# Designing a minibinder against a CBS domain-containing protein

An arginine stood out on one strand of the target, offering a binder both a positive charge to pair with and a long aliphatic stem to rest against. The target was a CBS domain-containing protein from Micromonosporaceae, and the starting design was a helical minibinder of 86 residues.

Target sequence: MTLYRSVSSSTTTGVSLGHRTLAEADHWILGLADRPRLACTHLVPVPVRHVAISLTTSGPVPPTAPELREAATAAADGECGRAVVFPGVEKLIGTLTVARIKELSAIDRVEVLGSGAAADDAPVDTREFVRPQFRAGELVLTTTPAAGGVLVPFETSTPTPCCAGH

Starting binder: GKEKKEKYKKYVSKLIDFIEEFDFEDPSEVINFFIQQLSNFGLPPSFISAIEKAFSKVSNSDSPKDVLEAAKKEFVKLLRKYFLGQ

Folding the sequences together gives this model.
């Protein structure tokens, strides 16, 4: 028994572990034994470039190094972030309509980059890689047109680095 | 106020240096970064619209690397114009 913290409900906490890429942070988040209700990544430019994480969880959270606490606090306080884990993300498989995506998950809006709201009946090929972004308290998926009249997420998956990006 | 504007100018300069020096792997990382900065630093929401328009123009490019570099240039241009009076 090492903590005094009262555990009554999920809280949002900032975590900075020096991840260098979004893929490294994604991997860490997806490897958590206690799945968070919400997990977001944040690019932190100063004082040292890294990817910070905000977690909404009732599970244990690693302490942030003192020199990174400001970065982690900013991540936790922001109404922004790229969501890696969010309600309903596991259901976003295959091709779904915009309406269905909003029904199955916490995604509030689906937009076509530079063109505004996507039509509710528009098909989205999720490619099993859906990373919406918070914008002023709303969770927004940005898409782009692809072949065959379908939309795809604007962000694409990248391979996890096997060597330290040297 | 003047004090707040000077604080923003120093931060925005560091932000521009980061954008120009950092090797973003995907164009979406640039837009995610700007949306994050809008919320964390209190940048105006009008930047979201400008960012989306900039990405819309460059996303029609044939090269992902060219799309990325053009997007970085547009975002730096917007930051300089809006916060640094350039």
């Amino acid at each position: 028994m090492t903590l005094y913290r009262s555990v009554s409900s999920s809280t949002t906490t900032g975590v900075s572990l020096g991840h260098r890429t979004l893929a490294e942070a994604d991997h860490w988040i997806l490897g958590l034994a206690d799945r968070p209700r919400l997990a977001c990544t944040h690019l932190v430019p100063v004082p040292v470039r890294h990817v910070a994480i905000s977690l909404t969880t009732s599970g244990p959270v690693p302490p942030t190094a003192p020199e990174l606490r400001e970065a982690a606090t900013a991540a936790a306080d922001g109404e922004c972030g790229r969501a890696v884990v969010f309600p309903g993300v596991e259901k976003l498989i295959g091709t779904l309509t915009v309406a269905r995506i909003k029904e199955l998950s916490a995604i509030d809006r689906v937009e076509v980059l530079g063109s505004g709201a996507a039509a509710d009946d528009a098909p989205v090929d999720t490619r099993e890689f859906v990373r919406p972004q918070f914008r002023a308290g709303e969770l927004v998926l940005t898409t782009t047109p692809a072949a065959g009249g379908v939309l795809v997420p604007f962000e694409t998956s990248t391979p996890t680095p096997c060597c330290a990006g040297h | 106020g003047k004090e707040k504007k000077e604080k923003y100018k120093k931060y925005v300069s560091k932000l521009i240096d980061f954008i120009e020096e950092f090797d973003f792997e995907d164009p979406s990382e640039v837009i995610n970064f700007f949306i994050q900065q809008l919320s964390n630093f209190g940048l105006p929401p009008s930047f979201i619209s400008a960012i989306e328009k900039a990405f819309s123009k460059v996303s029609n490019s044939d090269s992902p690397k060219d799309v990325l570099e053009a997007a970085k240039k547009e975002f730096v241009k917007l930051l300089r114009k809006y916060f640094l009076g350039q």

Nothing was measured in an assay; all structures and effects on binding were predicted by a model. Every mutation was made in the binder, and each variant was built on and compared with the template, the best design up to that point.

## 1. Phe33 to Gly and Glu52 to Lys

After these mutations, the binder was predicted to bind more loosely. In the template, Phe33 on helix 2 lay against target Leu43, and Glu52 on helix 3 formed a salt bridge with target Arg135. The variant could not be placed reliably, but losing the ring and reversing the charge could each have hurt.

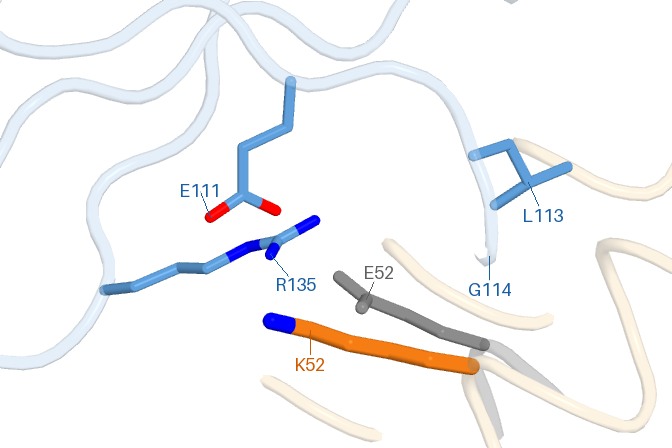
Glu52 to Lys, overlaid on the template's pose, with the old side chain gray, the new one orange and target Glu111, Leu113 and Arg135 blue. Throughout, dashed lines are the polar contacts of just the one model drawn; the description keeps to bonds found in a majority of the models.

## 2. Phe33 to Asp and Ile35 to Leu

With this pair introduced, predicted affinity fell, and the binding geometry became uncertain. Aspartate probably suited the nonpolar target Leu43 poorly, while leucine reshaped a side chain that had rested on target Arg135.

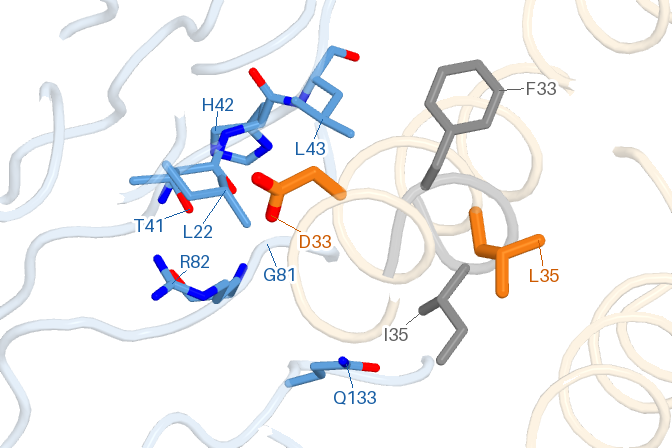
Ile35 to Leu and Phe33 to Asp, overlaid on the template's pose, with target Leu43, Arg82 and Gln133.

## 3. Glu25 to Asp and Glu52 to Val

Swapped into the template, these mutations impaired modelled binding. No dependable complex emerged. Glu25, in a loop, had only grazed target Thr21, so losing the charge that paired Glu52 with target Arg135 seemed the likelier cause.

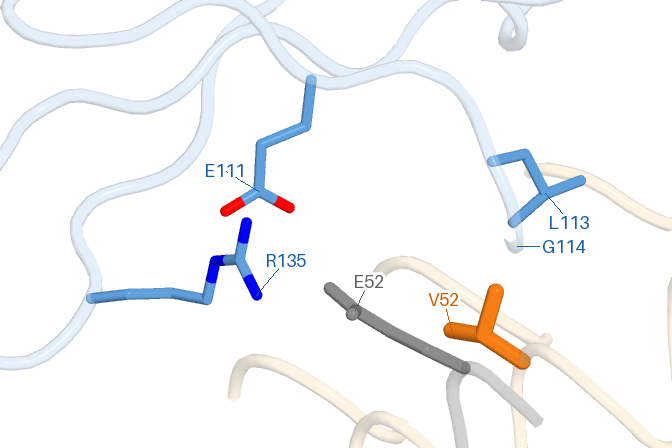
Glu52 to Val, with target Glu111, Leu113 and Arg135.

## 4. Phe22 to Glu and Gln36 to Ile

The computed effect of these changes was a looser hold, with no well-defined placement. Phe22, in a loop, had leaned on target Arg49. Gln36 on helix 2 had touched target His42 and hydrogen-bonded to the backbone of target Leu43, which an isoleucine side chain cannot do.

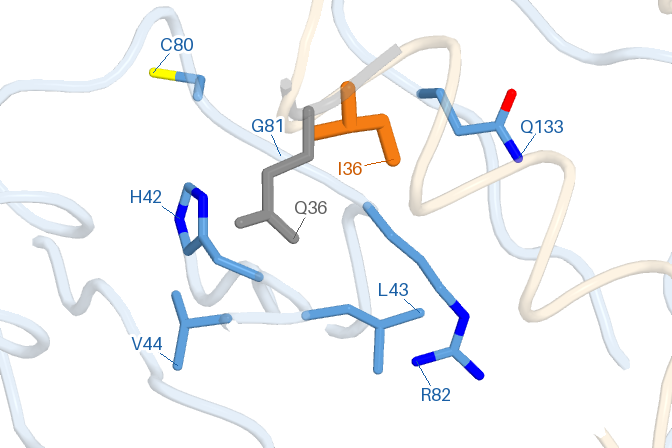
Gln36 to Ile, with target His42, Leu43 and Cys80.

## 5. Asp26 to Asn and Phe55 to Gln

As a result of these mutations, predicted affinity was lost. Asp26, in a loop, had scarcely reached target Thr156, whereas Phe55 on helix 3 had met target Leu113 and Phe154. Polar glutamine may have served those greasy neighbours less well, though the variant's position was too uncertain to tell.

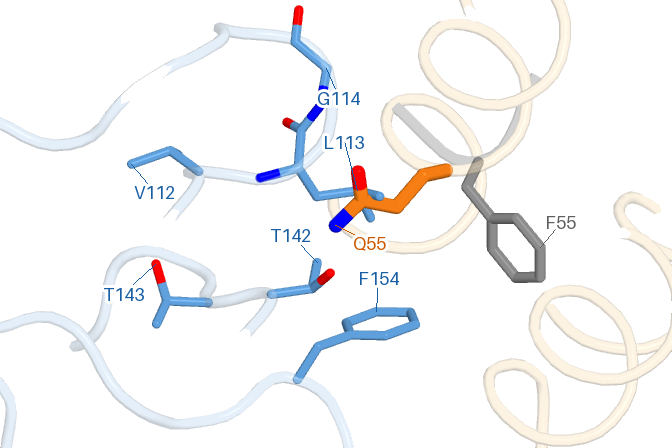
Phe55 to Gln, overlaid on the template's pose, with target Leu113 and Phe154.

## 6. Phe22 to Glu and Pro45 to Glu

After these mutations, the binder was predicted to bind far more tightly, and this variant became the template. Glu22 replaced ring packing on target Arg49 with a salt bridge. Binder Pro45 on helix 3 had made no lasting contact, but Glu45 paired with target Arg109 and Arg135. The binder also shifted, bringing its Tyr11 onto target Val46 and its Pro27 onto target Phe154.

Matching acids to arginines plausibly drove the gain, but neither mutation was tested alone, and Glu22 had fared worse alongside Ile36 in variant 4.

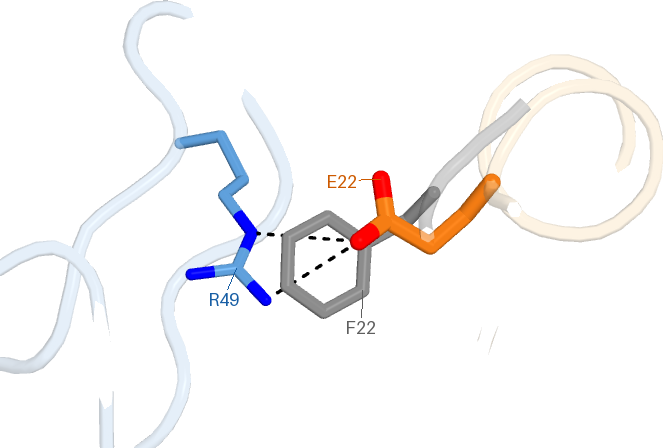
Phe22 to Glu, with target Arg49.

## 7. Tyr11 to Phe and Phe33 to Leu

With these substitutions introduced, computed affinity fell sharply, and no trustworthy arrangement was found. Tyr11 on helix 1 had contacted target Val46, and Phe33 had covered target Leu43 and Pro45. Both changes looked conservative, suggesting that the tyrosine hydroxyl, the ring of Phe33 or both mattered.

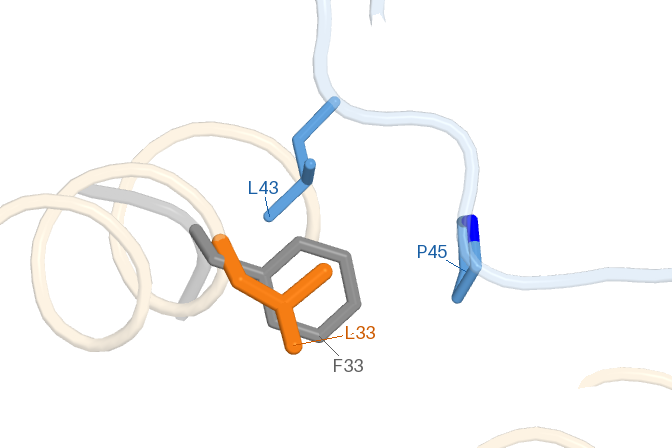
Phe33 to Leu, with target Leu43 and Pro45.

## 8. Tyr11 to Trp and Ser28 to Asn

Placed in the template, this pair severely impaired predicted binding. Ser28 on helix 2 had sat against target Phe154 and Glu155, and Tyr11 against target Val46. The larger replacements may have fitted poorly, but there was no reliable structure to confirm it.

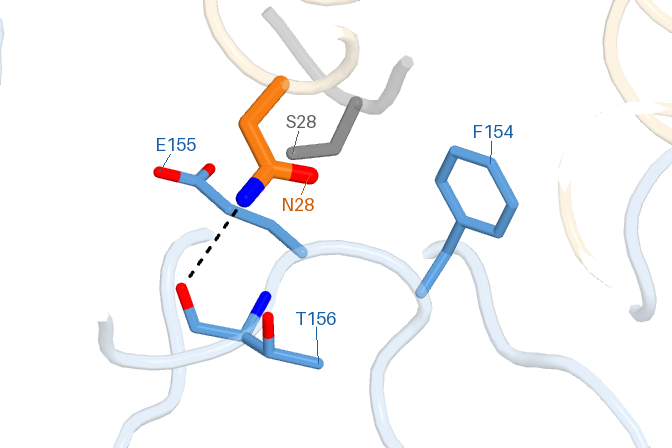
Ser28 to Asn, with target Phe154, Glu155 and Thr156.

## 9. Glu22 to Tyr and Phe33 to Met

The modelled effect was a much looser hold. Tyr22 hydrogen-bonded to the backbone of target Arg20 and touched target Leu43, but the salt bridge to target Arg49 was gone, as was the one from binder Glu29. Met33 kept target Leu43 but not target Pro45, and binder Pro27 left target Phe154. The new contacts apparently could not repay these losses.

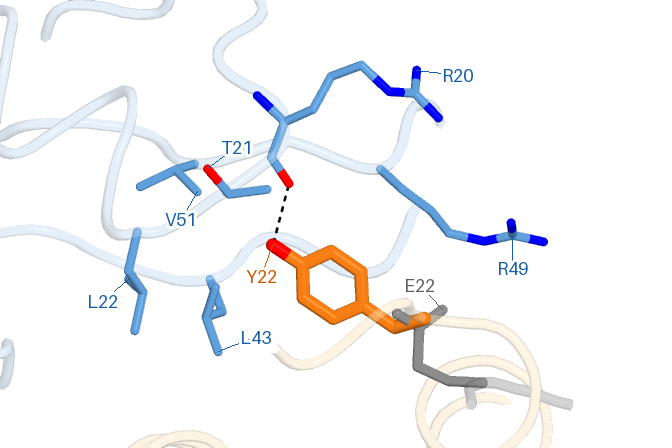
Glu22 to Tyr, with target Arg20, Leu43 and Arg49.

## 10. Ser28 to Val and Ser56 to Val

After these mutations, the binder was expected to bind about as before, so the template was kept. Like the serines, Val28 contacted target Phe154 and Glu155, and Val56 on helix 3 contacted target Leu113. New contacts with target Gly114 may have offset those lost elsewhere with target Gln133 and Phe154.

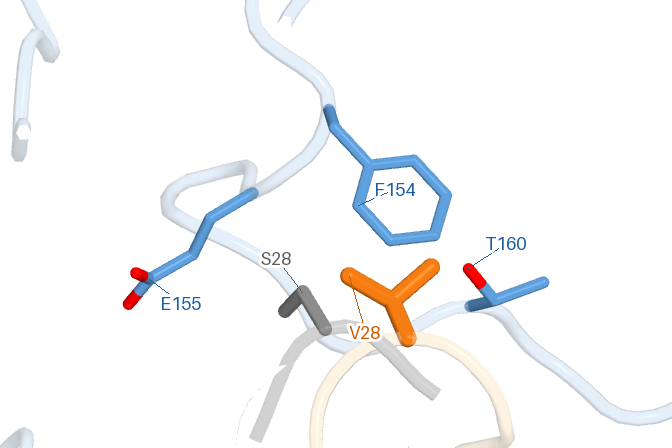
Ser28 to Val, with target Phe154, Glu155 and Thr160.

## 11. Pro27 to Ala and Ser28 to Asp

With this pair introduced, predicted affinity dropped steeply, leaving the binder's placement unresolved. Alanine removed the rigid ring on helix 2 that had rested on target Phe154, and aspartate may have been repelled by target Glu155.

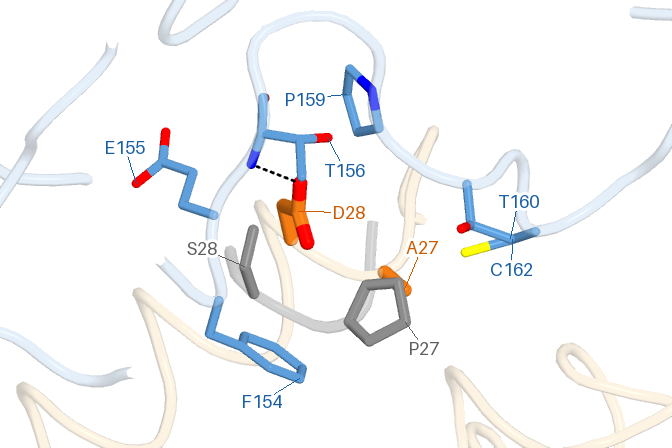
Ser28 to Asp and Pro27 to Ala, with target Phe154, Glu155 and Pro159.

## 12. Tyr11 to Phe and Gln36 to Met

Swapped into the template, these mutations greatly weakened computed binding, and no convincing complex formed. Methionine lacked the amide suited to bonding with the backbone of target Leu43. However, the loss of the hydroxyl from Tyr11, beside target Val46, was shared with variant 7 and could also have been responsible.

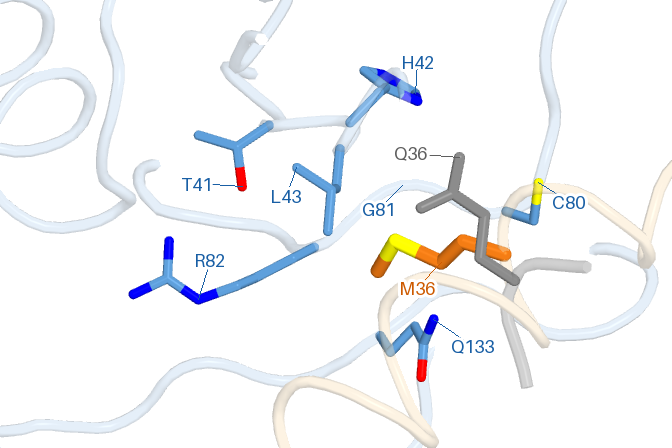
Gln36 to Met, overlaid on the template's pose, with target His42, Leu43 and Cys80.

## 13. Glu29 to Asp and Glu52 to Met

As a result of these changes, much predicted affinity was lost. The shorter Asp29 on helix 2 still touched target Leu22, but gave up the bridge to target Arg49 and lay near the like charge of target Glu155. Met52 kept target Leu113 and removed a charge conflict with target Glu111, yet could not pair with target Arg135. The broken bridges probably outweighed that relief and a new contact between binder Glu25 and target Thr21.

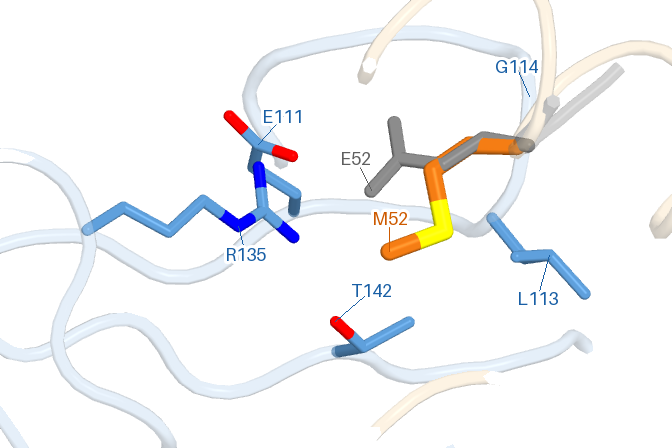
Glu52 to Met, with target Glu111, Leu113 and Arg135.

## 14. Ser39 to Thr and Ser49 to Gln

The predicted effect was a tighter hold, and both mutations passed into the template. Ser39 on helix 2 had only brushed target Cys80, whereas Thr39 settled against target Glu79, Cys80 and Arg135. Binder position 49 on helix 3 made no stable contact before or after. Threonine's extra methyl group was therefore the likelier contributor, although no variant isolated it.

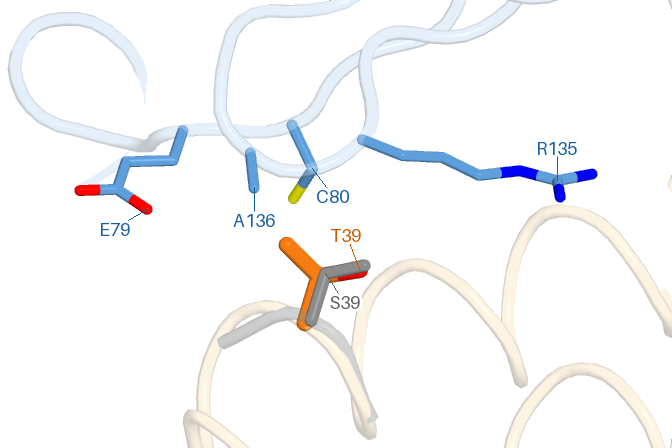
Ser39 to Thr, with target Glu79, Cys80 and Arg135.

## 15. Ser28 to Lys and Ser46 to Glu

After these mutations, the binder was expected to bind more loosely. Lys28 still met target Phe154 and Glu155, and binder position 46 on helix 3 remained without a steady partner. The contacts did not explain the decline.

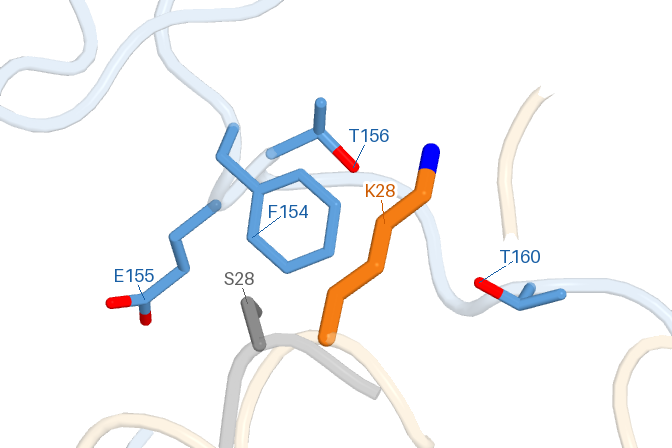
Ser28 to Lys, with target Phe154, Glu155 and Thr156.

## 16. Ser28 to Lys and Asn32 to Leu

With this pair introduced, modelled affinity fell. Lys28 gained a hydrogen bond to the backbone of target Phe154 but left target Glu155. Leu32 on helix 2 kept the backbone hydrogen bond to target Gln133, but traded asparagine's hydrogen bond with target Glu155 for packing on it and target Phe154. Binder Ile35 also slipped off target Gln133. Covering a carboxylate with a nonpolar group may have been costly, though Lys28 had also been present in variant 15.

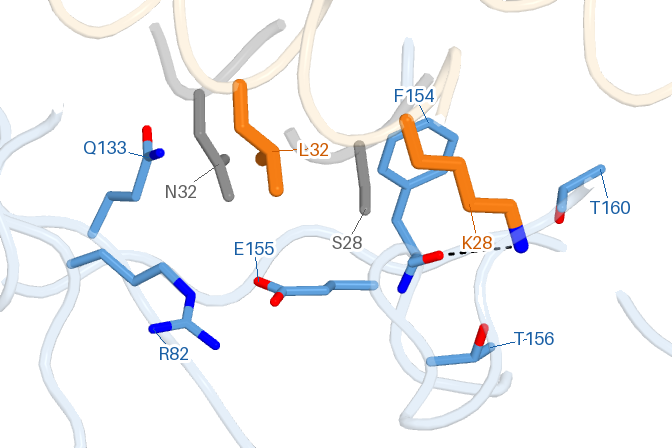
Asn32 to Leu and Ser28 to Lys, with target Gln133, Phe154 and Glu155.

## 17. Glu22 to Gly and Asn32 to Leu

Placed in the template, these mutations strongly impaired predicted binding. Gly22 lost the bridge to target Arg49, and Leu32 again lacked the hydrogen bond to target Glu155. The binder moved, making new contacts through its Phe18 and Gln36, while its Tyr11, Phe33 and Ile35 parted from target Val46, Pro45 and Gln133 respectively. The larger drop than in variant 16 suggested that Glu22 helped anchor the binder.

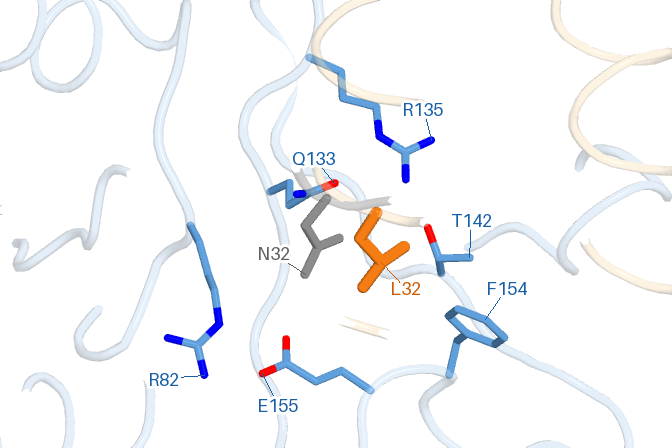
Asn32 to Leu, with target Gln133, Thr142, Phe154 and Glu155.

## 18. Tyr11 to Leu and Asn32 to Asp

As a result of these mutations, a great deal of computed affinity was lost, and the binder had no clear position. Leucine removed the aromatic ring beside target Val46, and aspartate probably turned a hydrogen bond with target Glu155 into repulsion.

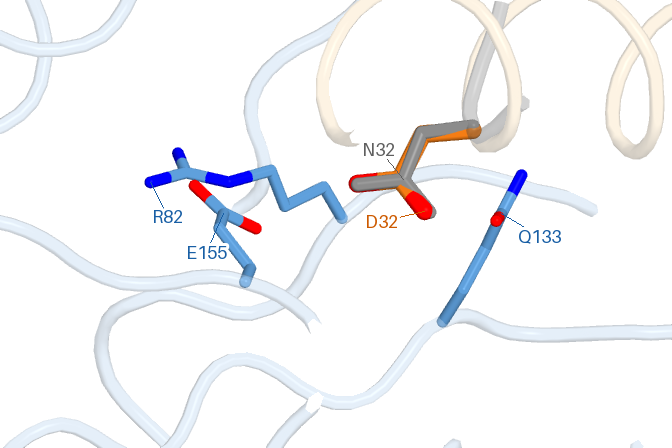
Asn32 to Asp, with target Arg82, Gln133 and Glu155.

## The final design and what the target wants

The best design was variant 14, carrying Phe22 to Glu, Ser39 to Thr, Pro45 to Glu and Ser49 to Gln. It was predicted to bind far better than the start, with a confidently modelled interface.

Final binder: GKEKKEKYKKYVSKLIDFIEEEDFEDPSEVINFFIQQLTNFGLPESFIQAIEKAFSKVSNSDSPKDVLEAAKKEFVKLLRKYFLGQ

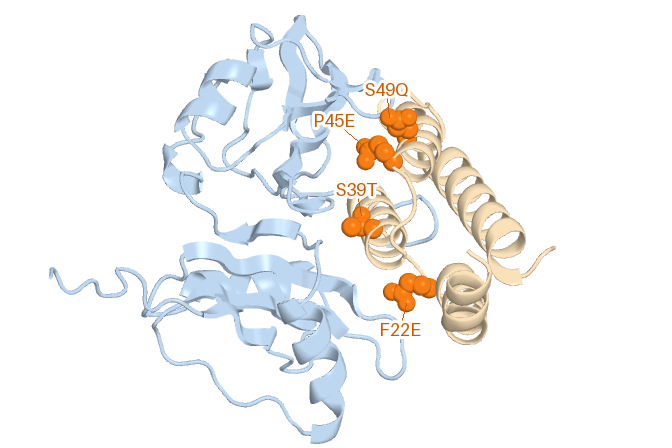
The final complex, with the target pale blue, the binder pale orange and the side chains that differ from the start as orange spheres.

The predictions favored glutamates facing the target's arginines: binder positions 22 and 29 for target Arg49, position 45 for target Arg109 and Arg135, and position 52 for target Arg135. They also favored rings against nonpolar surfaces, with binder Tyr11 on target Val46, binder Phe33 on target Leu43 and Pro45, and binder Pro27 on target Phe154. Along helix 2, the preferred binder kept the amides Asn32 and Gln36 for hydrogen bonding to target Glu155 and the backbone of target Leu43, a threonine at 39 and a small, uncharged residue at 28.

Because mutations came in pairs, these preferences remained inferences. Taken together, the predictions argued against removing or shortening the bridging glutamates, replacing those rings or amides even with similar side chains, and placing an acid beside target Glu155.